Client: A loop proline, with the nanobody's CDR2 gathered around it, marks this site on a methylated-DNA--[protein]-cysteine S-methyltransferase from Atopobiaceae.

The target is: MQPVDSNEEPVSFGGFGAWLDAYIQGDGPSSALVEVEWPEDATAFCLWVWQSLAEVPQGTTVTYGQLARKWEEERGGRMAAQAVGGALRRNPLPLVYPCHRVLGANGSITGYAGGTRFKHDLLVHENVLDHVRPSER

The starting nanobody is: EVQLVESGGGLVQTGGSLRLSCTASGSISRFLIMGWYRQVPGTQYELVAGILVTGVTFYEDSVKGRFTISRDNAKNTLYLQMNSLKPEDTGMYYCAGRLLGSRHDSWGQGTQVTVSS

Computed backbone of the complex, before any changes:
Amino acid sequence: MQPVDSNEEPVSFGGFGAWLDAYIQGDGPSSALVEVEWPEDATAFCLWVWQSLAEVPQGTTVTYGQLARKWEEERGGRMAAQAVGGALRRNPLPLVYPCHRVLGANGSITGYAGGTRFKHDLLVHENVLDHVRPSER
Amino acid sequence: EVQLVESGGGLVQTGGSLRLSCTASGSISRFLIMGWYRQVPGTQYELVAGILVTGVTFYEDSVKGRFTISRDNAKNTLYLQMNSLKPEDTGMYYCAGRLLGSRHDSWGQGTQVTVSS
């Protein structure tokens, strides 16, 4: 049972609910539907990583290394793929900023604050793993 | 279907503490998000606190610093530790969650919290 009132938008989990409803239905909702309050102590790199996640569409993935190289191309210098992992662990609004879509270099499912099994389940929901069914291995 | 059952409500004086529990009939690790709502009869449901599958938590402004949401996946239980209770915290408290693949939230039937002045 979901709260309903004639004068209110359907809201679940602090205004996150409309985004969740669309995500569950497979619609690939935009991060623009959800306002986020970024941590005051976030580094420029963390903010860049989190905002870059919003550009990874449902049904697609990127690697830690790809994000690190993109930073290098835009900002110069060197950035370790491990540093990307650190920023992902600090993600203030998972799902909406889809850190689960970032994989290891060989497509491996490594690291996720909700556990790698849940990361796998999210990717199945998003049809990423349609290409990695047991019969296709 | 996963059932949610709340417990731990009761009558407490202003300044007191209560710990609410929400026990699930299945694994709570399958929820994208879980949380606690409260309602005073005749008013809207108010989201009090939530916890995402990743452990990220969030709170309604009026309870920040006083309430703590947590979960124990091994016991399939969600908790709400409520400290420094005020009469305004009085209401029926509901555990809720959204499973991946479900079009609807799972809801408990509620536990009453009454804070006397």

How do they meet?

Consultant: The structures are modelled, and every verdict on binding is a prediction from them, not a measurement. Numbering runs sequentially along each chain, without an antibody scheme. The binder's L52, T54 and V56 surround that proline, target P94. CDR1 lies against hydrophobic target residues, including L20 and F118, while CDR3 reaches the helices carrying D21 and H125.

Client: What does T57P do in CDR2, where the threonine has no lasting contact with the target?

Consultant: Predicted binding is about the same. Proline finds no steady partner either, so the starting design remains our reference, the best so far.

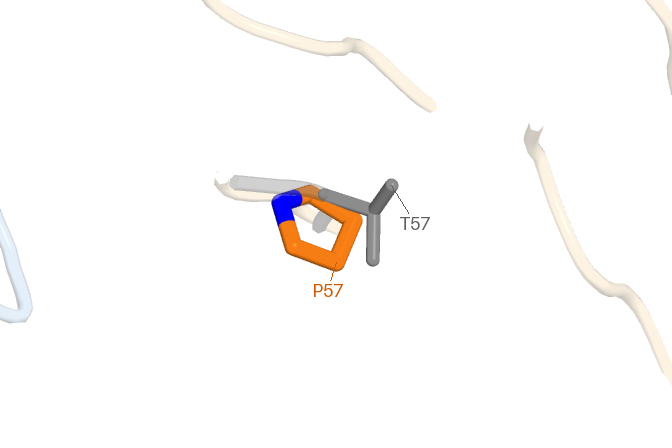
T57P, with the old side chain gray and the new one orange; target residues, otherwise blue, are too distant to appear. These views use one predicted model apiece and draw its polar contacts as dashes; the description keeps to bonds found in a majority of the models.

Client: And G97A, at a CDR3 glycine that also lacks a steady partner?

Consultant: It leaves predicted binding essentially unchanged, and the reference stays. The pose shifts, but alanine does not engage the target.

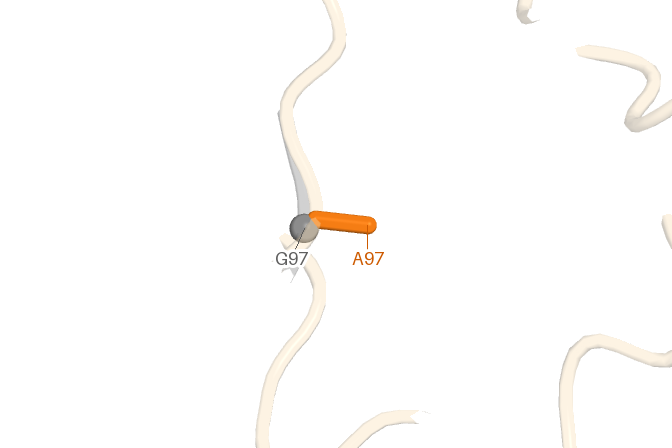
G97A, with no target residue near enough to draw.

Client: What about F31L/L100T? Binder F31 grazes target F118, and L100 rests against D121, L122 and H125.

Consultant: This mutant is predicted to bind much more weakly and is dropped. It has no reliable pose. A short, polar threonine may cover that helix poorly, but F31L could contribute too.

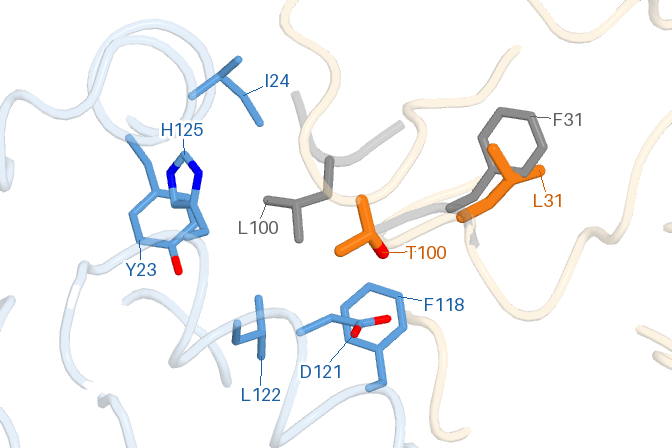
F31L/L100T, with target Y23, I24, F118, D121, L122 and H125.

Client: How does I33W/R103S fare? Binder I33 touches target F16 and L20, while R103 has no regular contact.

Consultant: The pair is predicted to impair binding, so the reference holds. The mutant cannot be placed with confidence. Tryptophan may be too bulky for the space isoleucine fills, though its effect is not separated from that of R103S.

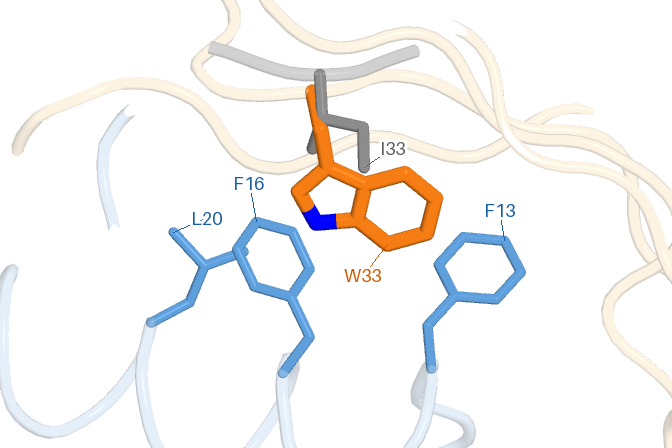
I33W, with target F13, F16 and L20.

Client: F58K replaces a CDR2 ring lying against target F13. What follows?

Consultant: It is predicted to improve binding and becomes the reference. Lysine still touches F13, as its long hydrocarbon stem allows. In a shifted pose, binder I33 and Y37 reach target V11, and binder Y45 hydrogen-bonds to the backbone of target P3. The gain may come from this repositioning, since no salt bridge to the lysine appears.

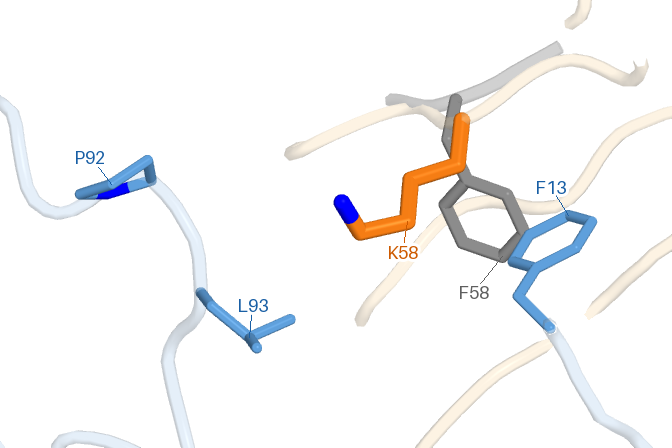
F58K, with target F13, P92 and L93.

Client: What of R30I in CDR1, where arginine only brushes target F118?

Consultant: There is no appreciable change in predicted binding, and the edit is not kept. Isoleucine brushes F118 just as lightly, which suggests a peripheral position. The pose moves, with the V11 contacts lost and binder R98 replacing L32 against target I24.

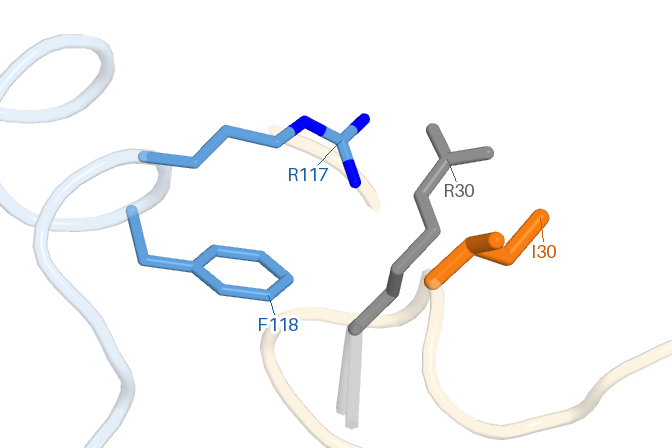
R30I, with target R117 and F118.

Client: Suppose the reference takes T57P/K58V. Binder T57 has no steady contact, and K58 leans on target F13.

Consultant: That mutant is predicted to bind more tightly, and both edits carry forward. V58 touches target F13 and F16, while P57 skims E9 and P10. The binder resettles: I33 trades target V11 and F16 for L20, L47 reaches F16, and R98 meets I24. Valine plausibly suits the aromatic patch, and proline may stiffen the backbone. T57P alone was neutral, but beside a different neighbor, so the credit stays with the pair.

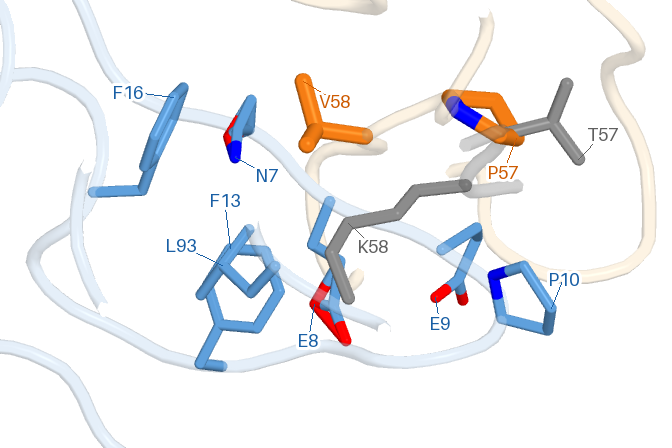
T57P/K58V, with target residues including E9, P10, F13 and F16.

Client: And L32F/V53P? Binder L32 sits against target I24, L95 and F118, and V53 also meets F118.

Consultant: Weaker binding is predicted, so neither edit stays. F32 touches target Y23, I24, L95 and L122, and P53 retains F118, but binder L100 loses D121 and L122 as the pose shifts. The larger ring may displace CDR3, or proline may distort CDR2.

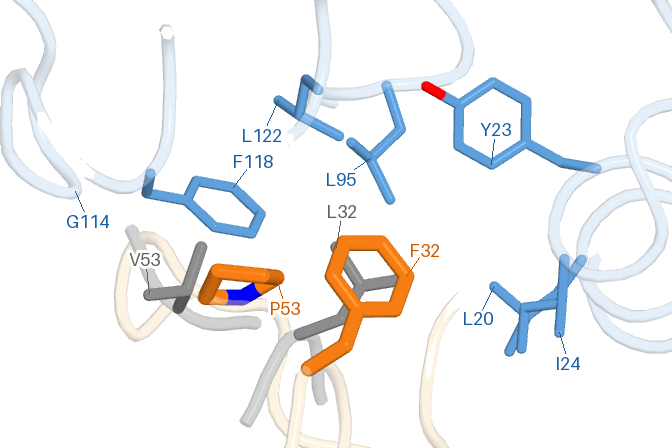
L32F/V53P, with target residues including Y23, I24, L95, F118 and L122.

Client: What happens with T54L/L100R? Binder T54 contacts target P94, Y112 and A113, and L100 lies along the helix bearing L122.

Consultant: Together they are predicted to impair binding severely, and the reference is unchanged. No trustworthy pose emerges. Leucine might crowd the target loops, and arginine might fit poorly beside hydrophobic L122, even with acidic D121 nearby.

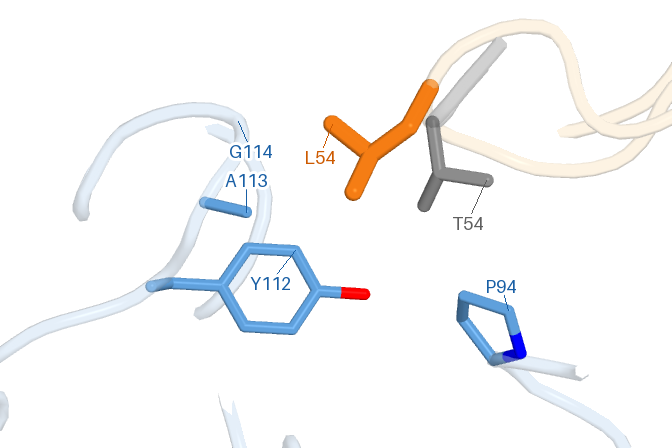
T54L, with target P94, Y112, A113 and G114.

Client: Consider V53A/S102Q. Binder V53 rests on target F118, and S102 just reaches I24.

Consultant: The prediction is for far weaker binding, so both are discarded. The binder's placement is uncertain. Alanine would offer the F118 ring less hydrophobic surface, though the longer glutamine could also be responsible.

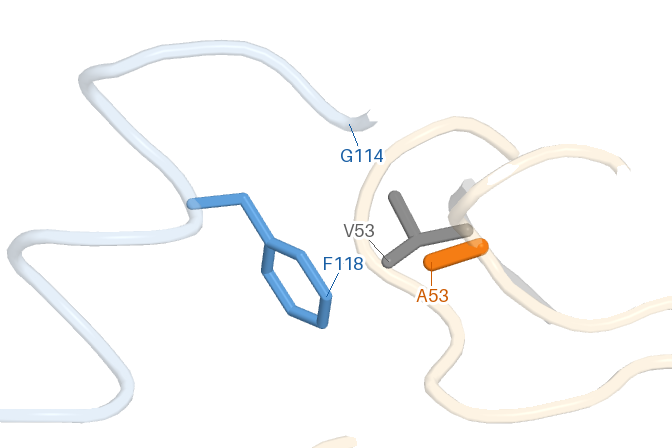
V53A, with target G114 and F118.

Client: How about P57A/V58K, where binder P57 skims target E9 and P10, and V58 meets F13 and F16?

Consultant: It is predicted to bind much more weakly, so P57 and V58 stay. A57 has no steady contact. K58 keeps target F13 and hydrogen-bonds to the backbone of P92, but misses F16. The shifted pose also separates binder I33 from L20, L47 from F16, and G101 from I24. Lysine was favored over phenylalanine earlier, yet proline with valine seems to seat the binder better.

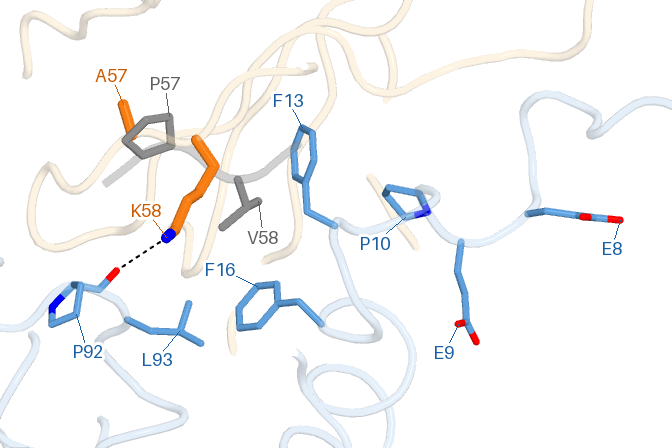
P57A/V58K, with target residues including E9, P10, F13, F16 and P92.

Client: What does V56F/R98M give? Binder V56 touches target P94, while R98 forms a salt bridge with D21 and lies against I24.

Consultant: These edits are predicted to impair binding greatly and are not retained. There is no dependable pose to inspect. Methionine cannot form the salt bridge, and phenylalanine may be too large beside P94, so either could matter.

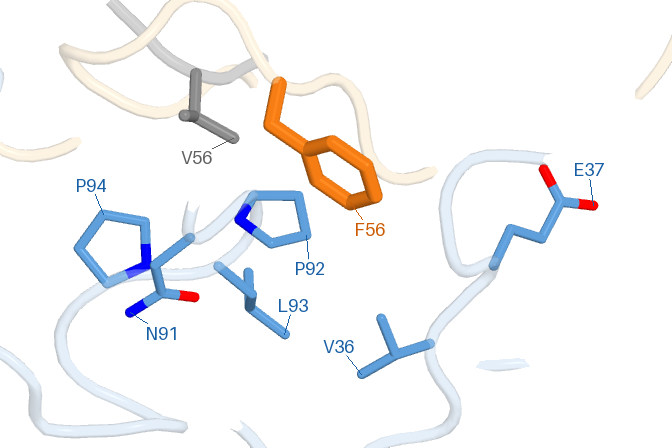
V56F, with target residues including N91, P92, L93 and P94.

Client: And L99A/G101L in CDR3? Binder L99 grazes target I24, and G101 shares a backbone-to-backbone hydrogen bond with it.

Consultant: Tighter binding is predicted, making this the reference. A99 still grazes I24, while L101 lies against target D121, V124 and H125. With the pose adjusted, binder R103 forms a salt bridge with D121, which L100 releases. Binder L47 also gains G17, and V53 gains G114. Added coverage of the helix probably outweighs the lost hydrogen bond, though neither edit is tested alone.

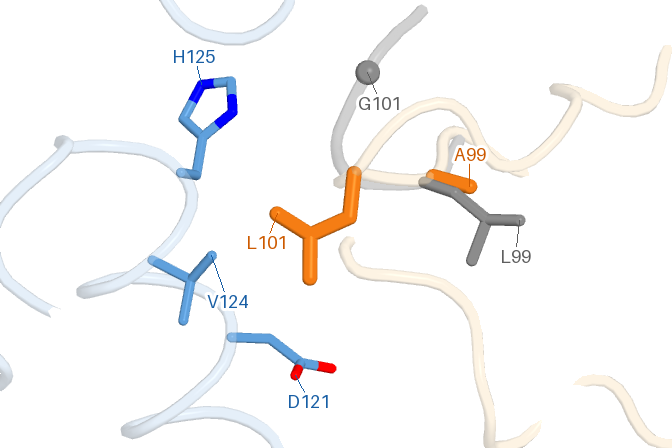
L99A/G101L, with target D121, V124 and H125.

Client: What about R98H by itself? The arginine pairs with target D21 and touches I24.

Consultant: This single edit is predicted to impair binding sharply, so arginine stays. Histidine keeps I24 but loses the D21 salt bridge, and the bridge from binder R103 to D121 goes too, although CDR1 gains some contact. Shorter and mostly uncharged, histidine probably cannot supply the reach and charge that D21 calls for.

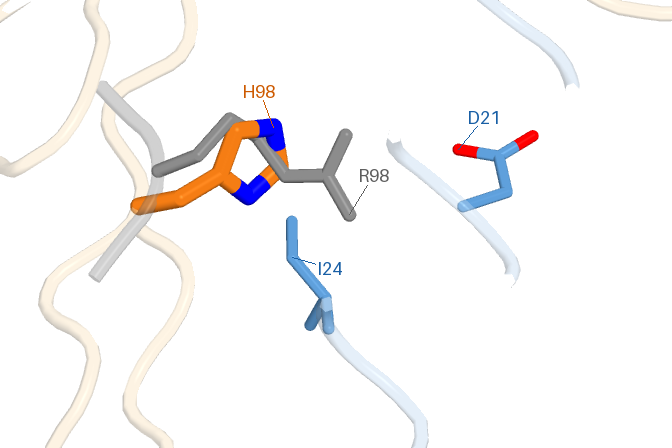
R98H, with target D21 and I24.

Client: How does L32A fare, with that leucine now against target L95 and F118?

Consultant: The mutant is predicted to bind more weakly and is set aside. Alanine touches target L20 instead. The binder shifts, bringing I33 and Y37 to target F13 and taking L47 off F16 and G17. Leucine's length seems necessary to span L95 and F118.

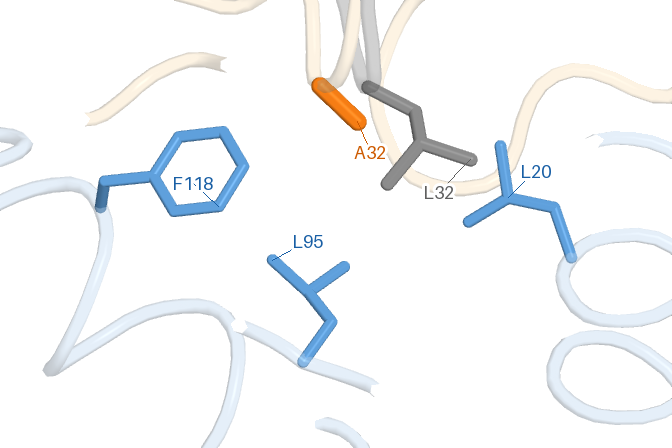
L32A, with target L20, L95 and F118.

Client: L32P/Y59S changes the same leucine, plus a binder tyrosine in light contact with target F13. What is the result?

Consultant: Much weaker binding is expected, and the reference stands. P32 keeps F118 but not L95, S59 still brushes F13, and binder R103 loses its salt bridge as the pose moves. Proline may underfill the patch or bend CDR1, although Y59S could add to the loss.

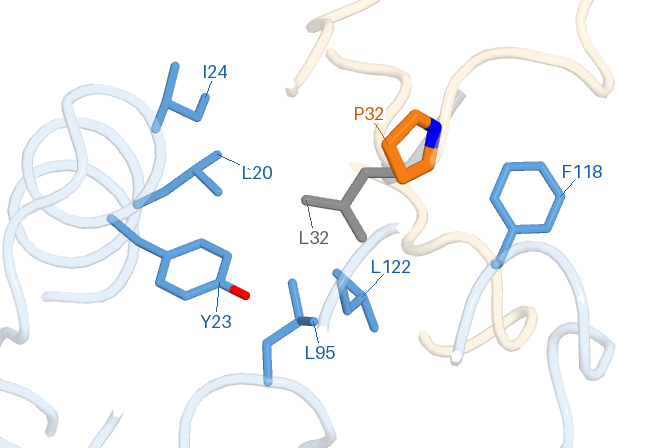
L32P, with target L20, Y23, I24, L95, F118 and L122.

Client: And R98H/L100T? Binder R98 engages target D21 and I24, while L100 now touches I24, L122 and H125.

Consultant: This pair is predicted to bind far more weakly and is not adopted. H98 retains only I24, and T100 makes no steady contact. In the altered pose, binder L32 loses L95, T54 loses Y112, and L101 loses D121. Threonine looks too small and polar here, but R98H alone already carries a large predicted cost, so the share due to L100T is unclear.

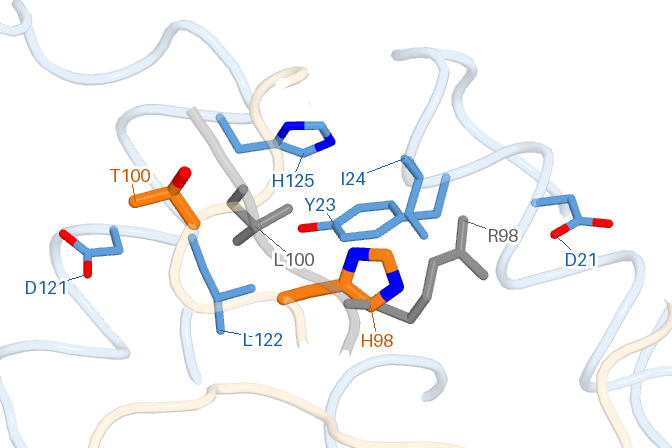
R98H/L100T, with target D21, Y23, I24, D121, L122 and H125.

Client: What about V56W/L101K? Binder V56 sits on target P94, and L101 covers D121, V124 and H125.

Consultant: The combination is predicted to impair binding heavily, leaving the reference in place. Without a credible pose, the cause is uncertain. Tryptophan may crowd the proline's loop, or lysine may suit V124 less well than leucine does.

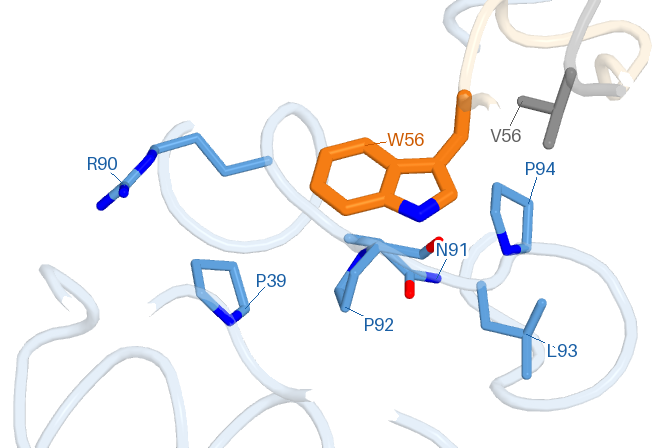
V56W, with target P39, R90, N91, P92, L93 and P94.

Client: Which design comes out best overall?

Consultant: The one carrying T57P/F58V/L99A/G101L. It is predicted to bind much more tightly than the start, with a confidently modelled interface.

Its sequence is: EVQLVESGGGLVQTGGSLRLSCTASGSISRFLIMGWYRQVPGTQYELVAGILVTGVPVYEDSVKGRFTISRDNAKNTLYLQMNSLKPEDTGMYYCAGRALLSRHDSWGQGTQVTVSS

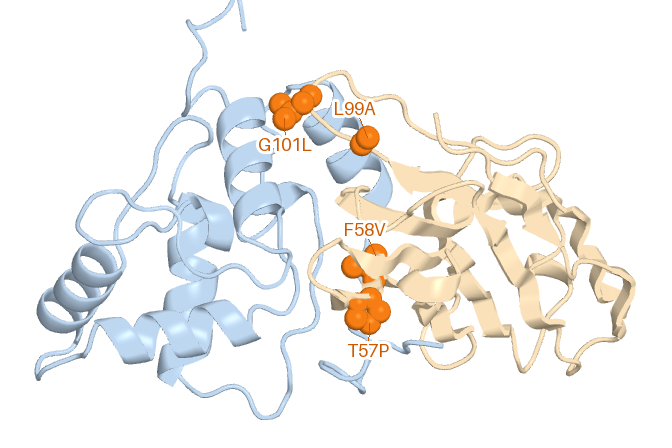
The whole final complex, with the target pale blue, the binder pale orange and the side chains of T57P/F58V/L99A/G101L as orange spheres.

Client: So what does this target want from a binder?

Consultant: The predictions favor moderately sized hydrophobic side chains, bordered by positive charges that reach the target's acids. Single edits give the clearest support to binder R98, for its salt bridge to D21, and L32, for spanning L95 and F118. Paired edits support P57 with V58, which meets target F16, and leucines at 100 and 101 along the H125 helix, with alanine at 99.

In the modelled complex, binder L52, T54 and V56 enclose target P94, V53 covers F118, I33 meets L20, and framework L47 lies on F16 and G17. Binder R103 pairs with target D121, and K64 with E37. Binder D61 hydrogen-bonds to target S12, though it sits near the like charge of E35.

The predictions argue against histidine at binder position 98 and alanine at 32. With less certainty, because those edits come in pairs, they also disfavor large rings at 32, 33 and 56, proline at 32, alanine or proline at 53, leucine at 54, and polar or charged replacements for the leucines at 100 and 101.